Engineer: A tryptophan, with a second one a helical turn away, marks this site on a glutathione binding-like protein from Photobacterium phosphoreum.

The target is: MADKYNDFISNDIISRTKTIEWLFYQASTEGTVFGAYGHFSTYHNDKIIDTYPRERYLKETIIVLNYINSELNNKLFLVENKYSIADIAMFPWIIWIINFYNIEDVIDMSIYSNITDWVARCCARPETIKGLDTYHYLNIKNNQ

The starting 64-residue minibinder is: DRRRREARELFELLKRIYRAQPTGNPFALAPLYEFKGLFPKDDELYPLVEEFLKEVEKAFEKRR

Backbone model:
Amino acid sequence: MADKYNDFISNDIISRTKTIEWLFYQASTEGTVFGAYGHFSTYHNDKIIDTYPRERYLKETIIVLNYINSELNNKLFLVENKYSIADIAMFPWIIWIINFYNIEDVIDMSIYSNITDWVARCCARPETIKGLDTYHYLNIKNNQ
Amino acid sequence: DRRRREARELFELLKRIYRAQPTGNPFALAPLYEFKGLFPKDDELYPLVEEFLKEVEKAFEKRR
């Protein structure tokens, strides 16, 4: 239990604080921005008179992607180069916008190489694959 | 004992986070399922996390 808990979130006060900041970023910004984009692009696109909300949230999506990609520069994972709850909170949304919101129709995700490499690292973990299958993450396999 | 206190504090934080922003995306539940996996089934926190997961899942389904 103790070793698994340290793998989930660091004891170090600086790393723990950074991890909590990522949890808040996911809840306040990543999830809300990506979710709003999906709302206006995928779920309600045919009922919306004006394309402005979709275009606005696409711009906000790009801002979020730029931020995540920049934070991953020279890092394997979001905090201390160690897989943690910060990664668990953040990376599934990238998969979601690709597979369910078709973001690659409007954004060349290959320019975000830090993100794509990071997502691949997270998905390659055996525990991640098992968890993703449980929650209908079935479209996310490293080697089709 | 310090680790158990820290786990309880993290659980309180996770509860605040998930109650504040329900979403229709089931992938957002991944941190809660991973957090539950830290505890053996006979741990006092395990049933509490399980109860909270049911609460969040119900709220998330309303947002879909």

Analyst: The structures are modelled, so every binding effect is a prediction, not a measurement. The starting binder has no reliable placement, so its contacts are unknown.

Engineer: Would mutating binder leucine 13 to arginine, in helix 1, disrupt binding?

Analyst: Yes, predicted binding is worse than at the start. No dependable pose emerges to explain why.

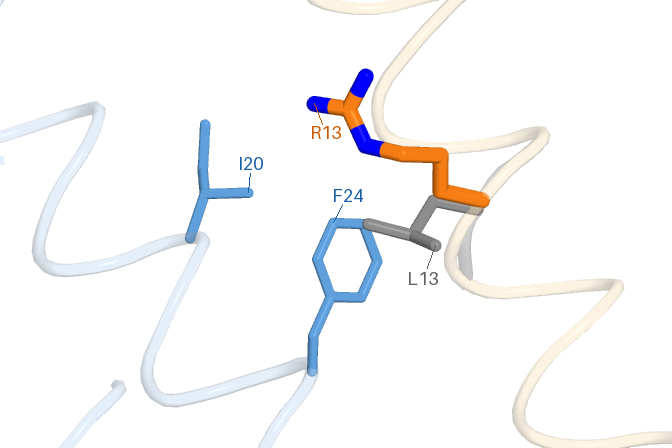
Leucine 13 to arginine is shown near target Ile20 and Phe24, with the old side chain gray, the new one orange and target residues blue. Throughout, dashed lines are the polar contacts of just the one model drawn; the text follows the consensus of the predictions, so the two can differ.

Engineer: Will leucine 13 to isoleucine, with proline 31 to isoleucine in helix 2, let the binder engage more strongly?

Analyst: No, less strongly in the prediction, and its placement stays uncertain.

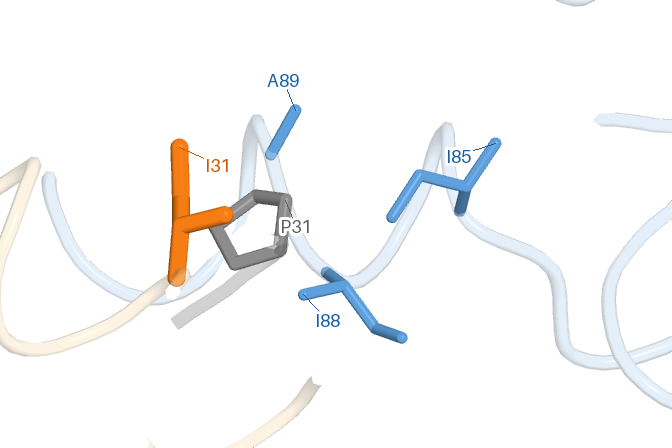
Proline 31 to isoleucine appears beside target Ile85, Ile88 and Ala89.

Engineer: Does combining glutamate 6 to leucine and leucine 14 to arginine in helix 1, asparagine 25 to tryptophan in the following loop, and glutamate 34 to valine in helix 2 improve binding?

Analyst: No, it makes predicted binding worse, with no trustworthy contacts to interpret.

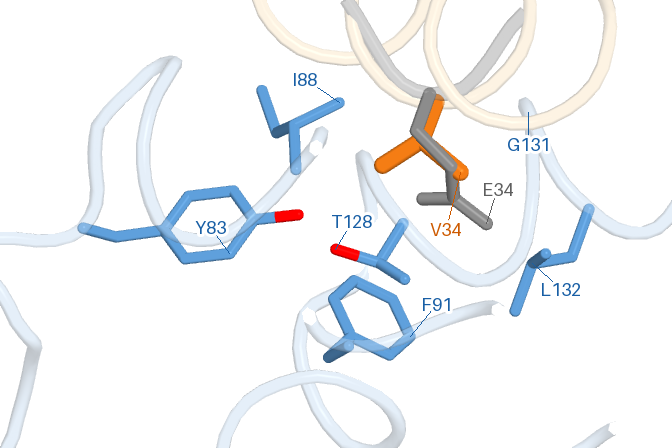
Glutamate 34 to valine is shown with target Ile88, Phe91 and Leu132.

Engineer: Would glutamate 34 to methionine and phenylalanine 35 to glycine, in helix 2, disrupt binding?

Analyst: Yes, modelled binding weakens. Glycine can destabilize a helix, but the pose is too uncertain to establish a cause.

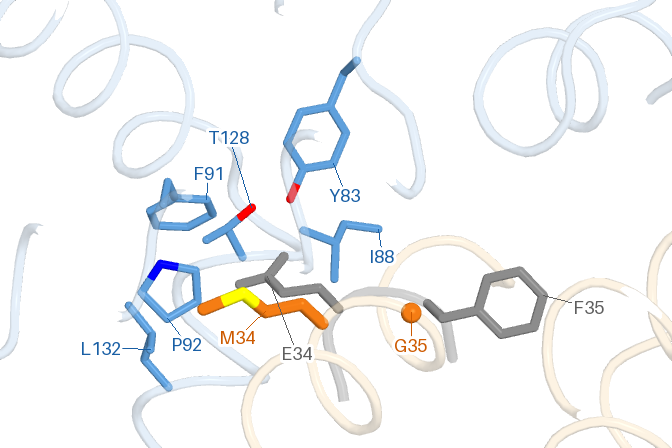
Glutamate 34 to methionine and phenylalanine 35 to glycine appear near target Ile88 and Phe91.

Engineer: Will glutamate 6 to tyrosine and isoleucine 17 to methionine, both in helix 1, strengthen engagement?

Analyst: No, it is expected to weaken, and the binder still has no settled position.

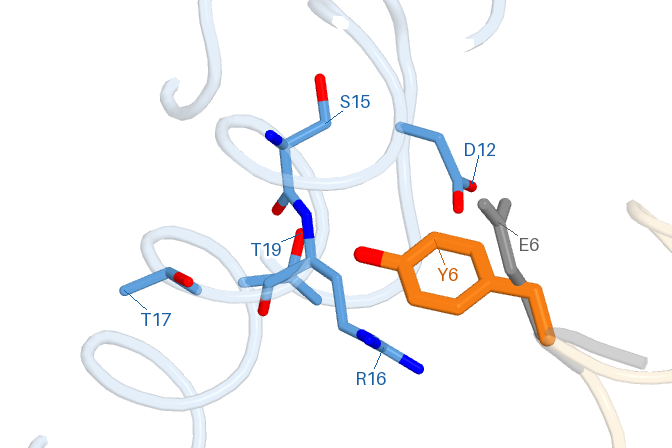
Glutamate 6 to tyrosine is shown near target Asp12 and Arg16.

Engineer: Does binding improve with glutamate 6 to valine and leucine 14 to lysine, plus phenylalanine 27 to methionine and leucine 38 to phenylalanine in helix 2?

Analyst: No, computed binding is worse, again without a clear pose.

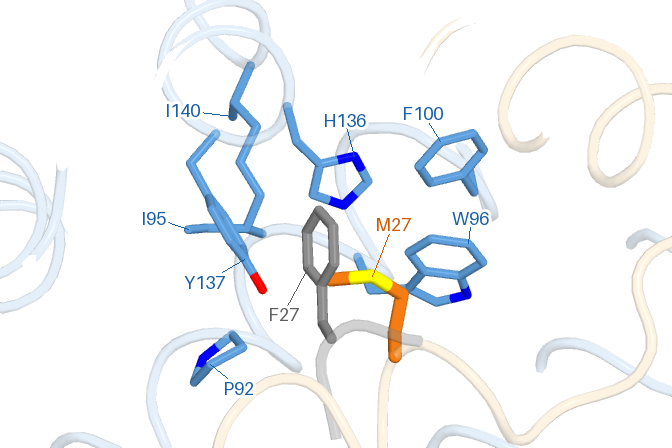
Phenylalanine 27 to methionine appears with target Pro92, Trp96 and Tyr137.

Engineer: Would glutamate 6 to asparagine and isoleucine 17 to tryptophan disrupt binding?

Analyst: Yes, predicted binding suffers, with no reliable contacts to say why. The start remains the running best.

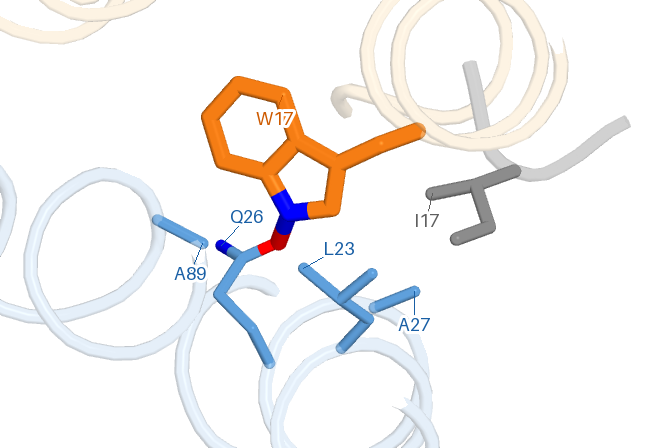
Isoleucine 17 to tryptophan is shown beside target Leu23, Gln26 and Ala27.

Engineer: Will glutamate 34 to phenylalanine, with proline 47 to arginine in helix 3, let the binder engage more strongly?

Analyst: Yes, far more strongly in the prediction, making this the running best. In a now well-defined pose, binder Phe34 nestles against target Phe8, Ile88, Thr128, Gly131 and Leu132. That largely nonpolar pocket probably suits a ring better than a carboxylate. Binder Arg47 makes no lasting contact, but removing proline may steady its helix, so neither mutation gets sole credit.

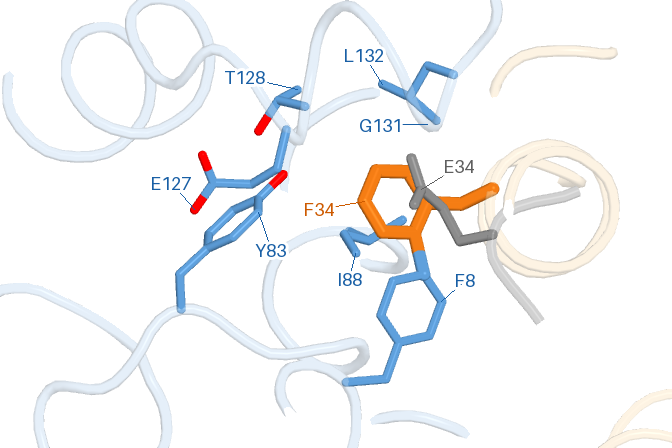
Glutamate 34 to phenylalanine appears among target Phe8, Ile88, Thr128 and Leu132.

Engineer: Does tyrosine 33 to histidine, with phenylalanine 34 to isoleucine, improve binding? Binder Tyr33 has no consistent contact, while Phe34 occupies that pocket.

Analyst: No, predicted binding is far worse, and the defined pose is lost. This version may depend on one or both large rings.

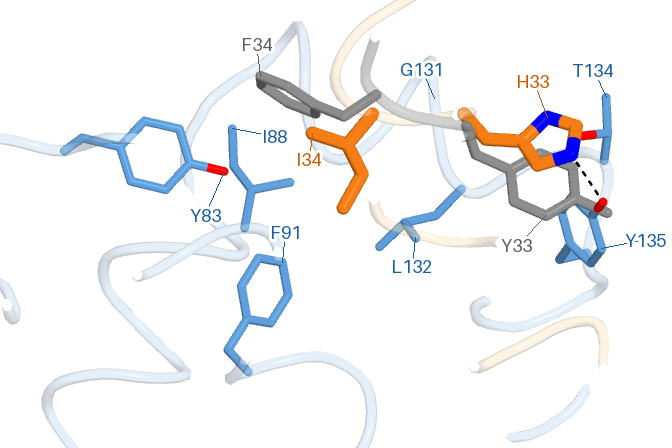
Tyrosine 33 to histidine and phenylalanine 34 to isoleucine are shown with target Ile88, Leu132 and Tyr135.

Engineer: Would tyrosine 18 to asparagine, with phenylalanine 34 to alanine in the pocket, disrupt binding? Binder Tyr18, in helix 1, hydrogen-bonds to target Gln26.

Analyst: Yes, severely in the model, leaving no credible placement. Alanine is probably too small for the pocket, though losing the tyrosine may also matter.

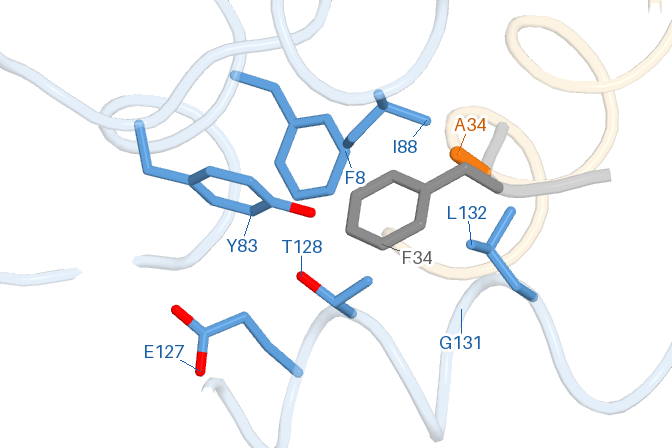
Phenylalanine 34 to alanine appears among target Phe8, Ile88 and Leu132.

Engineer: Will glutamate 6 to alanine, alanine 7 to methionine, phenylalanine 27 to isoleucine and leucine 29 to proline strengthen engagement? The first two touch target Tyr5. Binder Phe27 lies against target Pro92, Ile95, Trp96 and Tyr137, while binder Leu29 has no regular partner.

Analyst: No, predicted engagement weakens. The pose shifts, with binder Ile27 meeting target Pro92, Trp93 and Trp96 and the other three only grazing the surface. The hydrogen bond to target Gln26 goes, and proline may strain helix 2.

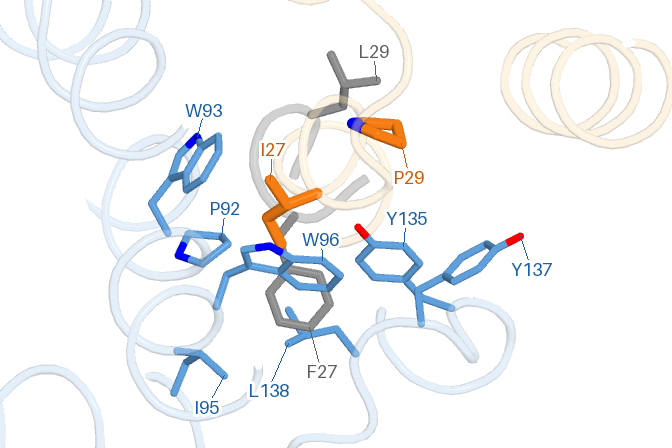
Phenylalanine 27 to isoleucine and leucine 29 to proline are shown near target Trp93, Trp96 and Tyr135.

Engineer: Does phenylalanine 27 to valine alone, at that same patch around target Trp96, improve binding?

Analyst: Yes, predicted binding improves, and this becomes the running best. Binder Val27 contacts target Pro92, Trp93 and Trp96, with a backbone hydrogen bond to Tyr135. Binder Asn25 gains a hydrogen bond to target Tyr101. A compact side chain plausibly lets this segment settle among the aromatic rings.

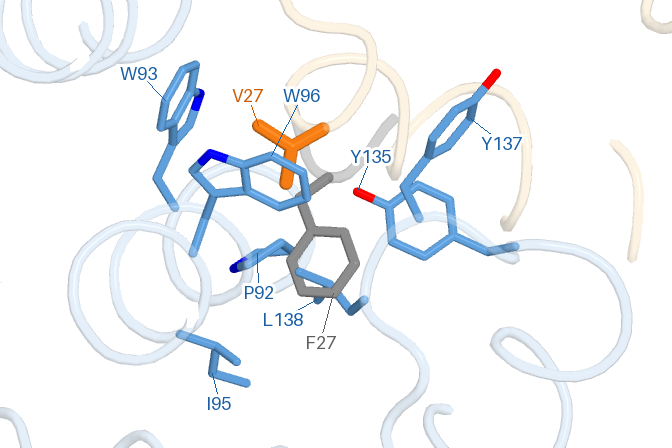
Phenylalanine 27 to valine appears beside target Pro92, Trp93, Trp96 and Tyr135.

Engineer: Would alanine 30 to leucine and leucine 38 to methionine, in helix 2, disrupt binding? The alanine touches target Ile88 and Tyr135, and the original leucine touches target Lys4, Tyr5 and Phe8.

Analyst: Yes, computed binding falls sharply and the placement becomes uncertain. Leucine may be too bulky at position 30, although the methionine could contribute.

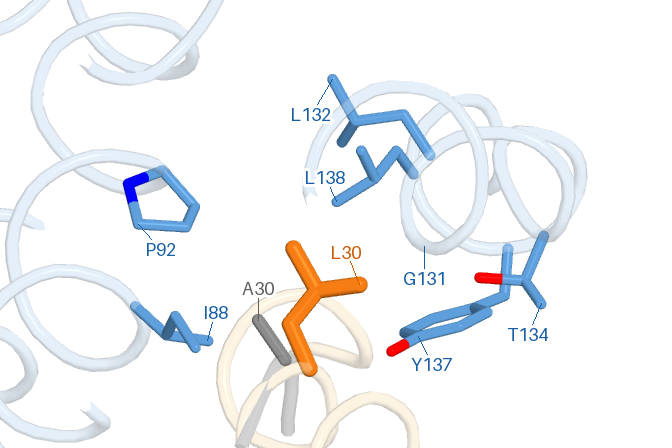
Alanine 30 to leucine is shown with target Ile88, Pro92 and Leu132.

Engineer: Will asparagine 25 to aspartate, tyrosine 33 to histidine, phenylalanine 34 to isoleucine and leucine 38 to glutamate strengthen engagement? On the target, the asparagine meets Trp93, Trp96 and Tyr101, and the tyrosine now meets Thr134, Tyr135 and Tyr137. The other two keep the contacts already described.

Analyst: No, predicted engagement is about as strong, so the running best stands. In a shifted pose, binder Asp25 hydrogen-bonds to target Tyr43 and Tyr101, and binder His33 to target Thr134. Binder Ile34 occupies the pocket, and binder Glu38 forms a salt bridge with target Arg125 while lying near like-charged Glu127. The mutations at 33 and 34 are costly as a pair in the earlier design, so their effect seems to depend on context.

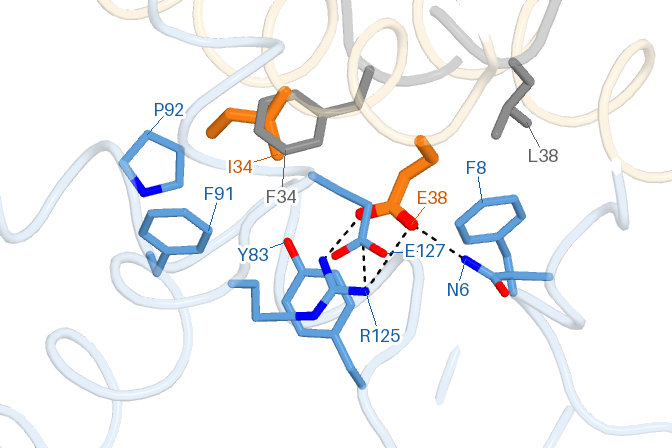
Phenylalanine 34 to isoleucine and leucine 38 to glutamate appear with target Phe91, Arg125 and Glu127.

Engineer: Does binding improve when phenylalanine 34 to isoleucine and leucine 38 to glutamate come with leucine 10 to alanine and isoleucine 17 to valine? In helix 1, binder Leu10 touches target Tyr5, Phe8 and Ile9, and binder Ile17 touches target Leu23 and Phe24.

Analyst: Yes, predicted binding improves greatly, giving a new running best. Binder Ala10 meets target Ile9 and Ile85, and binder Val17 keeps target Leu23. Binder Ile34 fits against target Ile88, Phe91, Thr128 and Leu132. Salt bridges join binder Glu38 to target Arg125 and binder Glu9 to target Arg16. The pose shifts, and the smaller helix 1 side chains may allow a better fit, but no mutation is isolated.

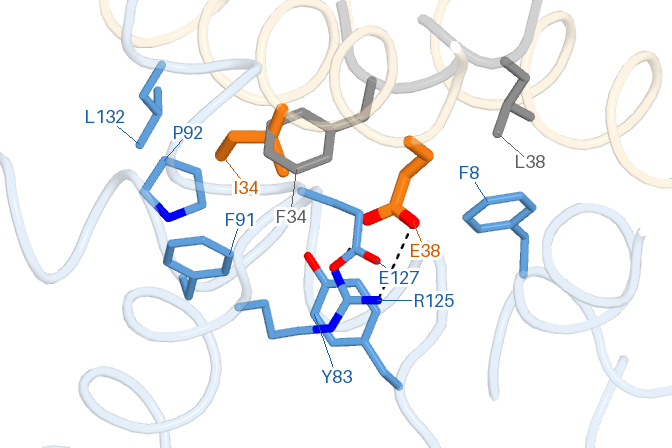
Phenylalanine 34 to isoleucine and leucine 38 to glutamate are shown near target Phe8, Phe91 and Arg125.

Engineer: Would glutamate 6 to lysine and asparagine 25 to glutamate disrupt binding? Binder Glu6 just brushes target Ile9 and Asn11, while binder Asn25 meets target Trp96 and Tyr101.

Analyst: No, modelled binding looks undisturbed, and neither is kept. Binder Lys6 forms a salt bridge with target Asp7, and binder Glu25 preserves the hydrogen bond to target Tyr101. New polar contacts may only repay the cost of displacing water.

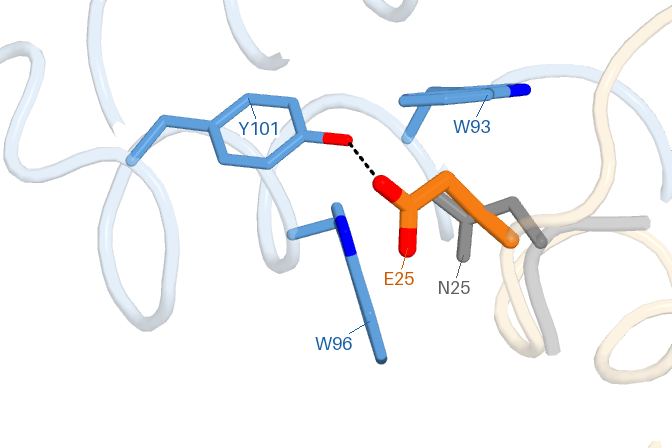
Asparagine 25 to glutamate appears beside target Trp93, Trp96 and Tyr101.

Engineer: Will leucine 14 to tryptophan and glutamate 57 to isoleucine strengthen engagement? The leucine rests on target Ile85, and the glutamate, in helix 3, hydrogen-bonds to target Tyr137.

Analyst: No, it is predicted to weaken. Binder Trp14 reaches target Leu23 and Ala89, but binder Ile57 holds no contact. Hydrogen bonds to target Gln26, Thr134 and Tyr137 disappear, which may outweigh the new packing.

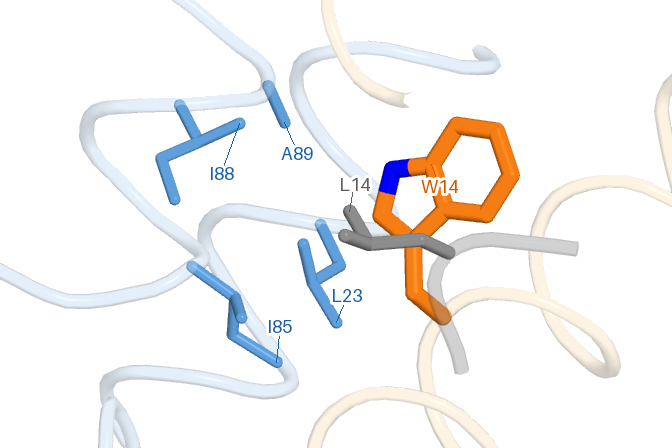
Leucine 14 to tryptophan is shown with target Leu23, Ile85 and Ala89.

Engineer: Does threonine 23 to serine, at a loop position with no persistent target contact, improve binding?

Analyst: No, it's roughly neutral in the prediction and isn't kept. Serine finds no partner either, which probably explains that.

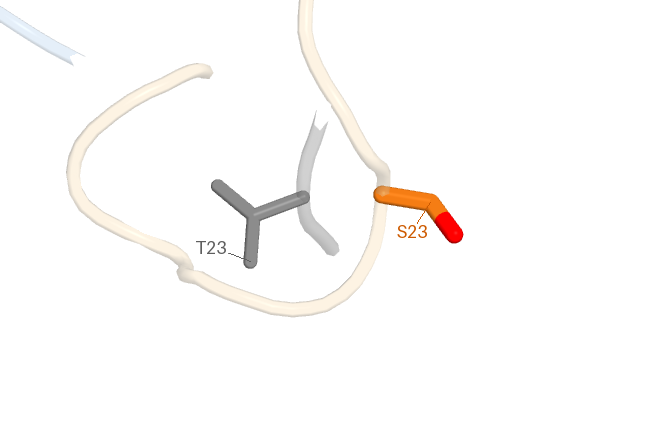
Threonine 23 to serine appears with no target residue close enough to draw.

Engineer: Would asparagine 25 to glutamate and phenylalanine 60 to leucine disrupt binding? The asparagine still meets target Trp96 and Tyr101, and the phenylalanine, in helix 3, has no stable target contact.

Analyst: No, predicted binding is about unchanged. Binder Glu25 adds contacts with target Tyr43 and Trp93, while binder Glu57 loses its hydrogen bond to target Tyr137, so the effects may cancel. Neither mutation is carried forward.

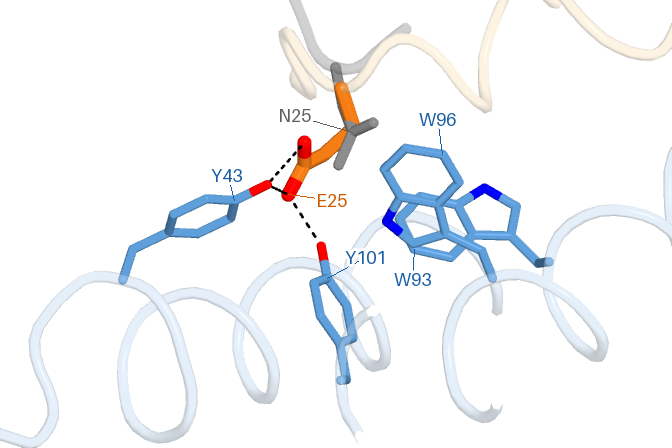
Asparagine 25 to glutamate is shown among target Tyr43, Trp93, Trp96 and Tyr101.

Engineer: Which design is best overall?

Analyst: The one carrying Ala10, Val17, Val27, Ile34, Glu38 and Arg47, predicted to bind far better than the start. Its sequence is: DRRRREAREAFELLKRVYRAQPTGNPVALAPLYIFKGEFPKDDELYRLVEEFLKEVEKAFEKRR

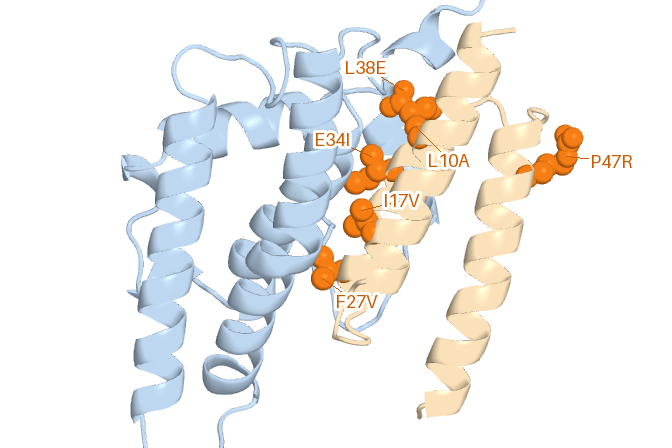
The final complex shows the target in pale blue and the binder in pale orange, with side chains that differ from the start as orange spheres.

Engineer: What does this target want from a binder?

Analyst: The predictions favor a nonpolar face on helix 2. Binder position 34 takes phenylalanine or, in a suitable context, isoleucine, against target Ile88 and Leu132. Binder position 27 favors compact valine over phenylalanine beside target Trp93 and Trp96, the only gain traced to a single mutation. Small side chains at binder positions 10 and 17 are favored as a group with Ile34 and Glu38, the latter facing target Arg125. Around the edge, polar binder residues at 9, 25 and 57 pair with target Arg16, Tyr101 and Tyr137.

The predictions argue against bulk at binder positions 14 and 30, alanine at 34, proline at 29 and losing the hydrogen bond at 57, though each warning comes from a design with several mutations. Extra contacts alone do not ensure stronger predicted binding.